Scientist: The target is a CopC domain-containing protein from Rhizobium: MNIAISSEMKTYVARILVAGTGIVGLAAPAWAHAHLKTSMPMTGSTVQASPTRISMDFTEGLELAFSGVSITDNRGAPVSLSEPVLGAPDDTELSAAFIKPLMPGRYSVAWHALSKDGHKTEGKYDFSVAP

The starting minibinder is: DLLEDFRNWNFSPETRERLRRYLERMRRESPPDSKRAAIAEIMLELLEGKGAGRYSPRARRRLARKFLEYMEREEREERAQ

In silico complex, binder last:
């Protein structure tokens, strides 16, 4: 039983491996990378009430499956977020909802993105919630 | 089932090593700065445990499905040429 499953998996993976080495030379410009344009909460800002969502607008459209965001509080503990979604225009907005209200304090945001053109970028920024 | 293994991130040692070698070749053989190379690098990082905090188990399932879809689409396009 495990052998049959493993054999099917190896066959499926082998099909992928035989996909060949054909290269489509897409010359993406160096500036086609997804860079963070703006965010809510804004980078470095202090908001007066707990936000319900975090959102980030990028210069390029993203591949959702290969992009994401994580947030930690000032102790380094993870902050719970919903699964991220992409939004308009053209999948340039990445957002997620906070599962629970944020306590006052400083928060570190780390994001990673794969643009639709295939360029990886990442970044970090902070925001704070006022007492 | 390969999708189930990706979802659980639970590969036999043999399967893990074969996947690692495939991804390393994929990265090497793809043009620099290509989407194909970037996807290979992301998958390698996950296989090595370096991206553990970036992807929930649910996100890993979506990523695995998208990876396989991407590879299958490229295979179809190659055969159609």
């Amino acid at each position: 039983m495990n052998i049959a499953i493993s054999s099917e998996m190896k066959t499926y993976v082998a099909r992928i491996l035989v996909a060949g080495t054909g290269i489509v030379g897409l010359a993406a410009p160096a500036w086609a990378h997804a860079h963070l344009k703006t965010s809510m909460p804004m980078t470095g800002s202090t908001v007066q009430a707990s936000p319900t969502r975090i959102s980030m607008d990028f210069t390029e459209g993203l591949e959702l499956a290969f992009s994401g965001v994580s947030i930690t509080d000032n102790r380094g503990a993870p902050v719970s977020l919903s699964e991220p979604v992409l939004g308009a225009p053209d999948d340039t907005e990445l957002s997620a909802a906070f599962i629970k209200p944020l306590m006052p304090g400083r928060y570190s945001v780390a994001w990673h993105a794969l643009s639709k053109d295939g360029h990886k970028t990442e970044g970090k920024y902070d925001f704070s919630v006022a007492p | 089932d390969l999708l189930e293994d990706f979802r659980n991130w639970n590969f036999s040692p043999e399967t893990r090593e074969r996947l690692r070698r495939y991804l390393e070749r994929m990265r090497r053989e793809s043009p620099p700065d290509s989407k194909r190379a970037a996807i290979a690098e992301i998958m390698l990082e996950l296989l090595e445990g370096k991206g553990a905090g970036r992807y929930s188990p649910r996100a890993r399932r979506r990523l695995a499905r998208k990876f396989l879809e991407y590879m299958e689409r490229e295979e179809r396009e190659e055969r159609a040429q």

All structures and binding effects discussed here are computed, not measured.

What does F67M do to the binder?

Colleague: Predicted affinity decreases. Binder Phe67, in helix 4, only grazes target Phe66, and methionine loses even that. The binder shifts, bringing its Tyr55 against Phe66. The aromatic ring may help seat the helix in this pose. The starting design remains the template, the best so far.

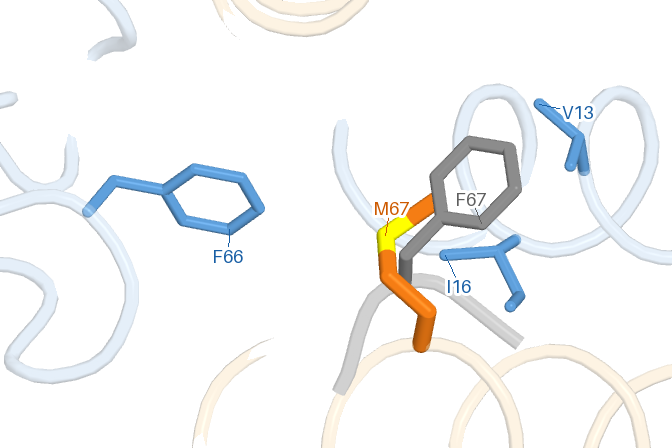
F67M near target Val13, Ile16 and Phe66, with the old side chain gray, the new one orange and target residues blue. Dashes in these pictures mark polar contacts in a single prediction; only those that persist from model to model count as bonds in the text.

Scientist: What about R62K with L68R?

Colleague: That variant ranks far lower and has no reliable binding pose. In helix 4, Arg62 forms a salt bridge with target Glu83, while Leu68 has no stable target contact. Lysine may bridge less well, or a charge replacing leucine may disturb the fold, but the effects can't be separated.

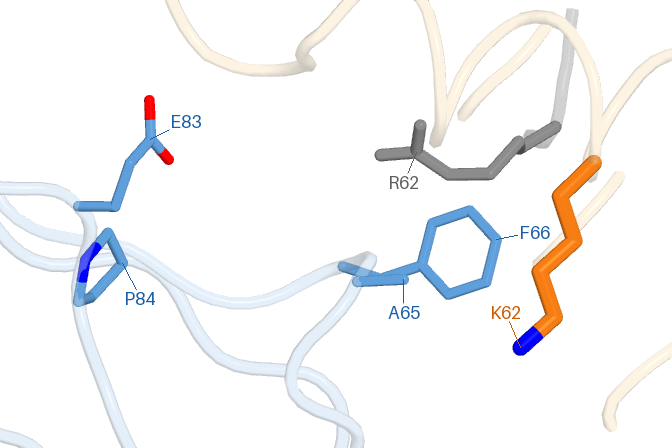
R62K with target Ala65, Phe66, Glu83 and Pro84.

Scientist: And R58A, in the same helix?

Colleague: It is predicted to be harmless. Alanine rests against target Glu83 as arginine does, so the long charged side chain seems dispensable here. With no gain, the template stays.

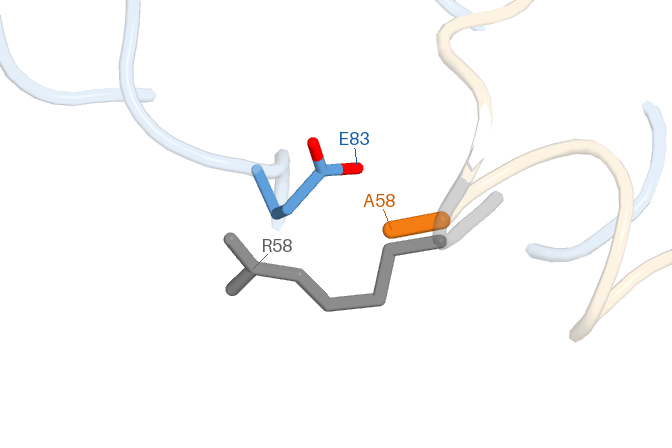
R58A beside target Glu83.

Scientist: How do A52V and L63A fare together?

Colleague: The modelled interface improves, and this variant becomes the template. Loop position 52 has no lasting target contact before or after, and Ala63 in helix 4 lies against target Phe66, as leucine does. The pose moves, and binder Ser56 loses its hydrogen bond to target Glu83. A smaller residue might let the helix settle better, but the contacts don't explain the gain, and neither mutation can be credited alone.

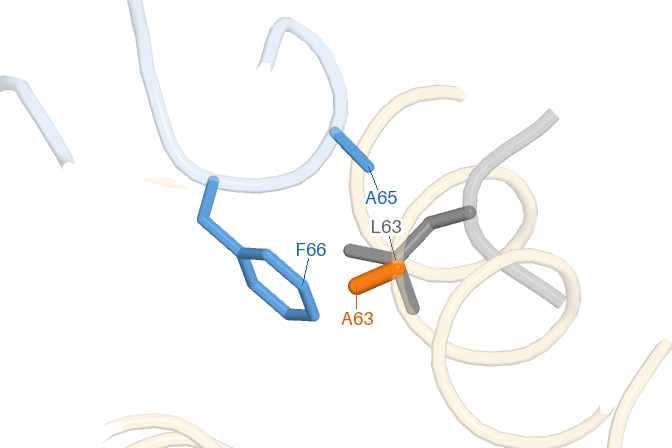
L63A with target Ala65 and Phe66.

Scientist: What does R58A do on this template?

Colleague: The rank holds about steady. Arg58 now both touches target Glu83 and forms a salt bridge with it, whereas alanine hardly reaches it in a shifted pose. That bridge apparently adds little. The template keeps arginine.

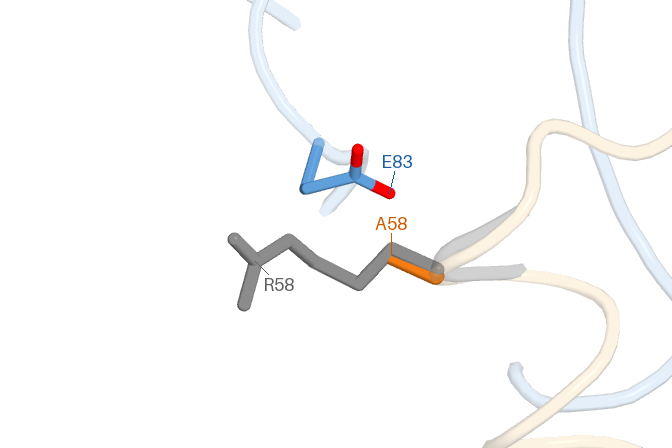
R58A and target Glu83.

Scientist: Suppose we combine K35N and M71W?

Colleague: Predicted affinity decreases sharply, with no dependable pose. Lys35, in helix 3, lies against target Glu63 and Gly118, forms a salt bridge with Glu63 and hydrogen-bonds to the backbone of target Lys116. Asparagine lacks its charge and reach. Met71 in helix 4 has no stable target contact, but bulky tryptophan there could also be responsible.

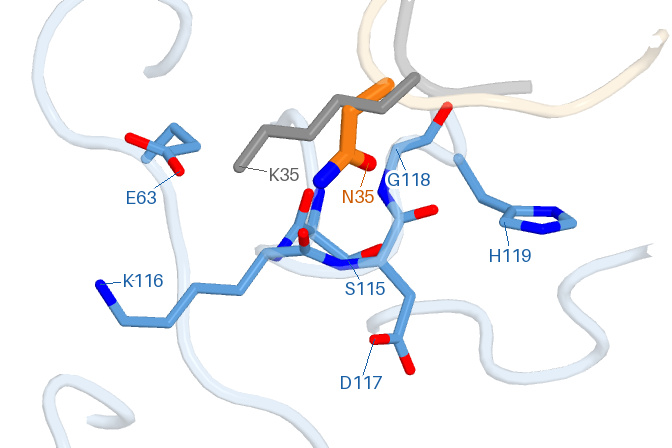
K35N with target Glu63, Lys116, Asp117 and Gly118.

Scientist: And K35E with K66N?

Colleague: The pair is predicted to be very harmful, again leaving no trustworthy pose. Glutamate at 35 would face the like charge of target Glu63. The other mutation replaces Lys66 in helix 4, which rests on target Ala65 and Phe66. Both variants lacking Lys35 fare badly, which suggests it matters, though each carries another mutation.

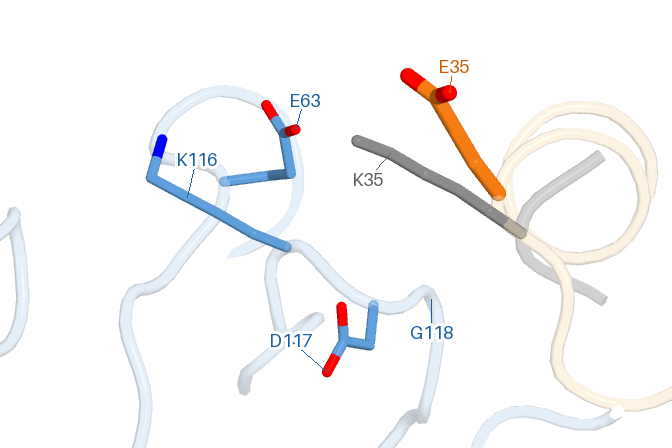
K35E with target Glu63, Lys116, Asp117 and Gly118.

Scientist: What happens with K66G alone?

Colleague: Predicted affinity is essentially unchanged, so the template stands. Glycine only brushes target Ala65 and Phe66, but as the binder shifts, its Arg62 gains a hydrogen bond to the backbone of target Ser67 and contact with Pro84. These may offset the loss. Since Lys66 looks expendable, suspicion about the previous pair falls more on K35E.

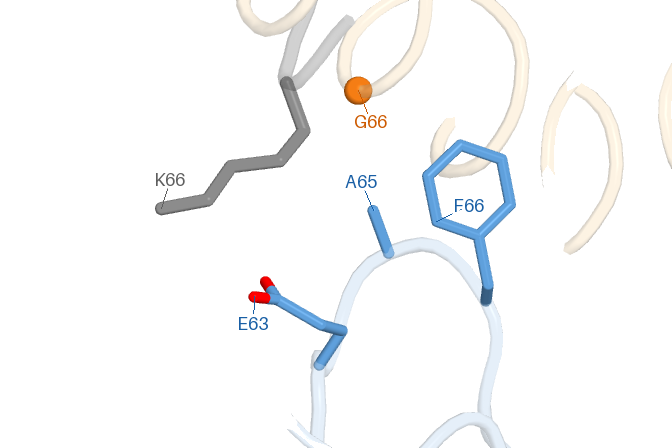
K66G with target Glu63, Ala65 and Phe66.

Scientist: How about Y22V and E78N?

Colleague: The variant ranks about level with the template and isn't adopted. Neither position, in helices 2 and 4 respectively, holds a target contact before or after.

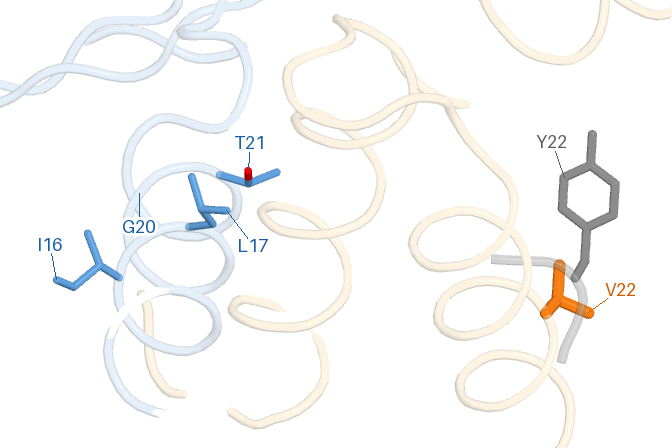
Y22V with target Ile16, Leu17, Gly20 and Thr21.

Scientist: And D1E with S30T?

Colleague: They are predicted to be harmless, without improving on the template. The pose shifts, but both are conservative swaps in loops, and neither old nor new residues engage the target consistently.

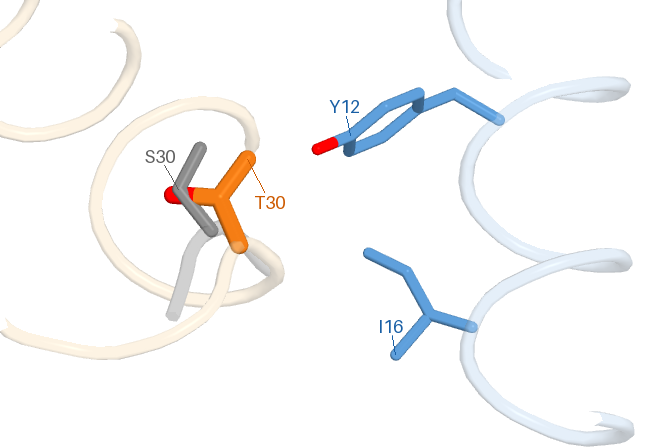
S30T with target Tyr12 and Ile16.

Scientist: What does A63W do?

Colleague: The modelled interface deteriorates severely, and no convincing pose remains. Binder Ala63 sits against target Phe66. Both leucine and alanine fit there, so tryptophan's large, rigid rings probably exceed the available room.

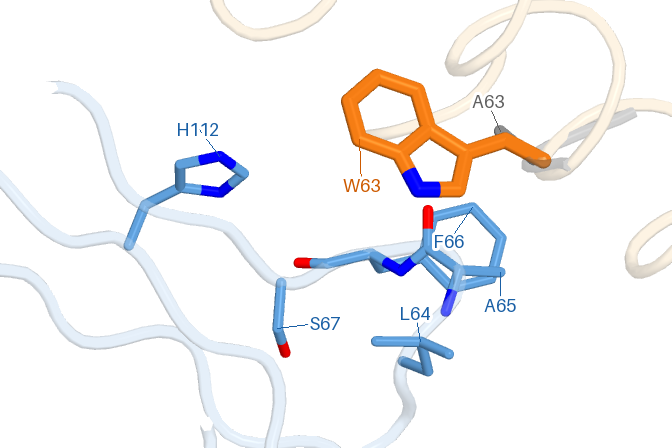
A63W with target Leu64, Ala65, Phe66, Ser67 and His112.

Scientist: What about G53V together with K66G?

Colleague: Predicted affinity increases, making this the new template. Loop residue Gly53 has no stable target contact, but valine nestles against the target's strands at Gly68, Val69, Ala110, Trp111 and His112. Gly66 again just skims target Ala65 and Phe66. Because K66G alone is neutral on the same template, valine probably drives the gain by covering a largely nonpolar patch.

The pose adjusts too. Binder Ile39 reaches target Leu114, Ile42 reaches His112, and Val52 reaches Glu122. In exchange, binder Arg54 loses its contact with His112 and salt bridge to Glu122, and binder Tyr55 loses a hydrogen bond to the backbone of target Phe66.

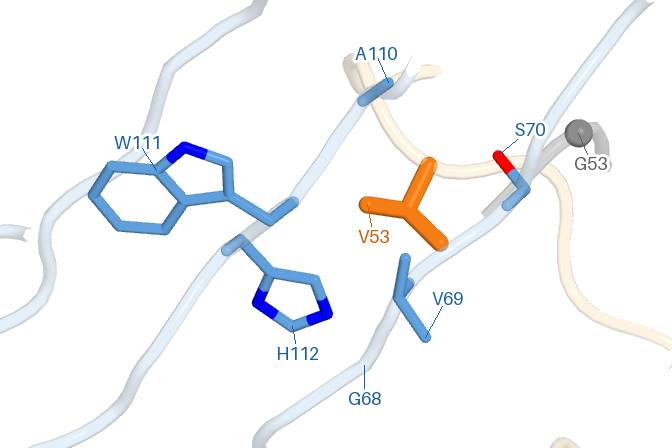
G53V with target Gly68, Val69, Ala110, Trp111 and His112.

Scientist: And R58A in this setting?

Colleague: Here it ranks lower, so arginine stays. Alanine nearly loses touch with target Glu83, and the binder moves. Its Ala63 gains contacts with target Ala65 and Phe66, and its Glu75 with Tyr12. But helix 3 loosens, as Lys35, Ile39 and Ile42 lose their packing against target Glu63, Leu114 and His112, respectively. Arg58 may steady this particular pose, although the earlier templates tolerate its removal.

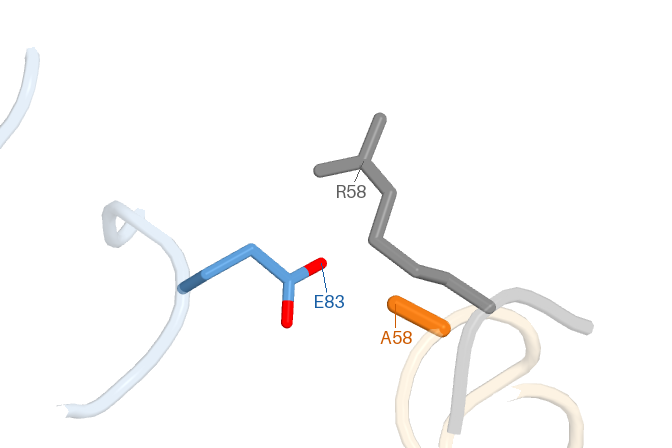
R58A next to target Glu83.

Scientist: How does F67M fare on this template?

Colleague: The modelled interface is about as good, and the template is retained. Methionine lies against target Phe66 just as phenylalanine now does, and a shift brings binder Leu68 to target Met9. Unlike in the starting design, methionine keeps the contact, which may explain the tolerance.

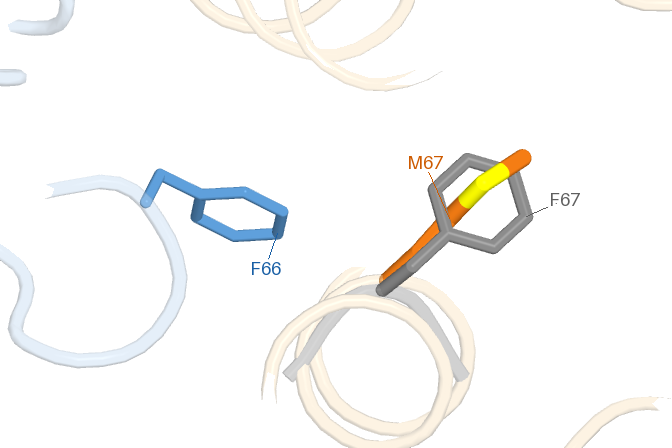
F67M beside target Phe66.

Scientist: What is the effect of A59S?

Colleague: It is predicted to be helpful and joins the template. Ala59, in helix 4, has no lasting target contact, and serine only grazes target Pro84. In the adjusted pose, however, binder Tyr55 gains a hydrogen bond to the backbone of target Ser67, so the benefit may be indirect.

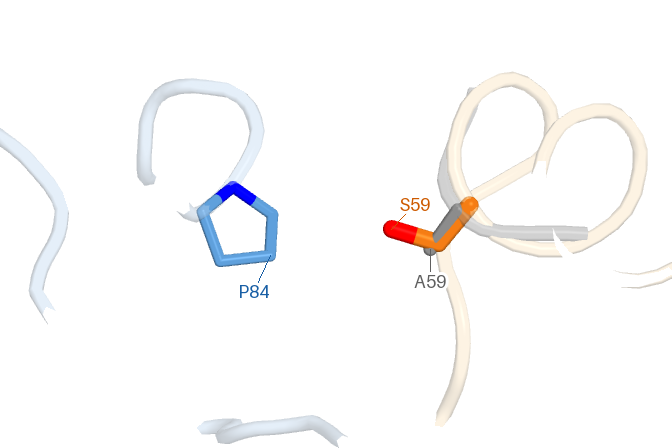
A59S beside target Pro84.

Scientist: And R58A with that serine present?

Colleague: Predicted affinity hardly moves, and the template is unchanged. Alanine preserves the contact with target Glu83, though the pose shifts and binder Tyr55 loses its bond to target Ser67. That bond alone therefore may not explain the serine's benefit.

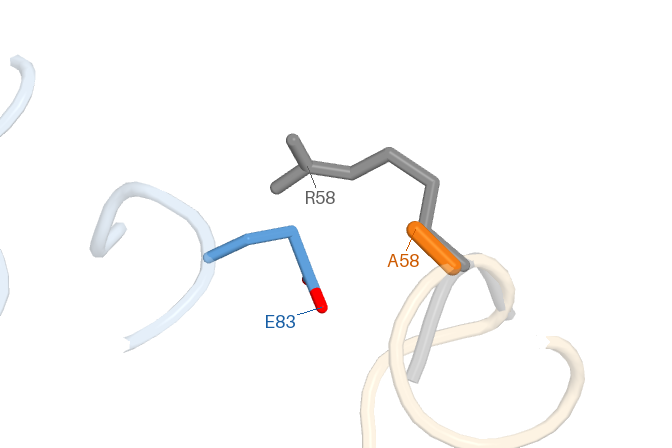
R58A with target Glu83.

Scientist: What about D33Y with Y55W?

Colleague: These loop mutations rank about even with the template, which stays. Asp33 skims target His119, whereas tyrosine meets target Trp31. Tryptophan at 55 gives up tyrosine's hydrogen bonds to target Ser67 and His112 but lies against both and Phe66. With the shift, binder Arg62 gains a hydrogen bond to the backbone of target Ala65. Gains and losses may cancel.

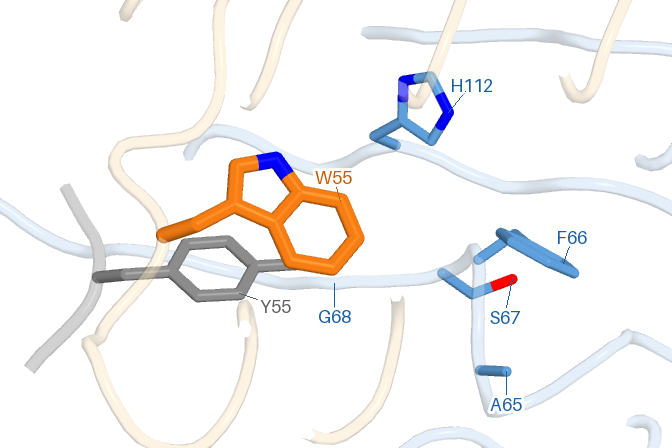
Y55W with target Ala65, Phe66, Ser67, Gly68 and His112.

Scientist: Which design is best overall?

Colleague: The one carrying A52V, G53V, A59S, L63A and K66G. It ranks far higher than the start, with a confidently predicted interface.

Its sequence is: DLLEDFRNWNFSPETRERLRRYLERMRRESPPDSKRAAIAEIMLELLEGKGVVRYSPRSRRRAARGFLEYMEREEREERAQ

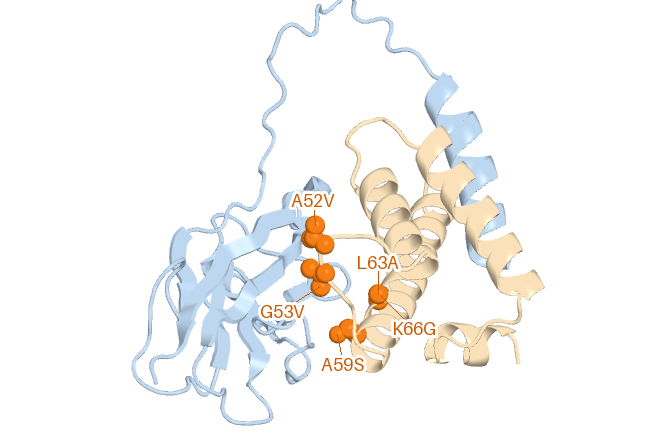
The final complex, with the target pale blue, the binder pale orange and side chains differing from the start as orange spheres.

Scientist: So what does this target want from a binder?

Colleague: The predictions favor a nonpolar center. Binder Ile39, Ile42, Met43 and Phe67 gather around target Phe66, with the isoleucines also covering Leu114. A compact hydrophobic residue at binder 53 suits the strand patch around target Val69 and Ala110, and an aromatic at 55 lies against target His112.

Around that center, the models favor complementary charges: binder Lys35 for target Glu63, Arg62 for Glu83, and Glu45 for Lys120, though no variant tests these bridges in isolation. Serine is preferred to alanine at binder 59, while the value of Arg58 depends on context and position 66 needs no side chain. The predictions argue against tryptophan at binder 63 and, less conclusively, against replacing Lys35 or Arg62.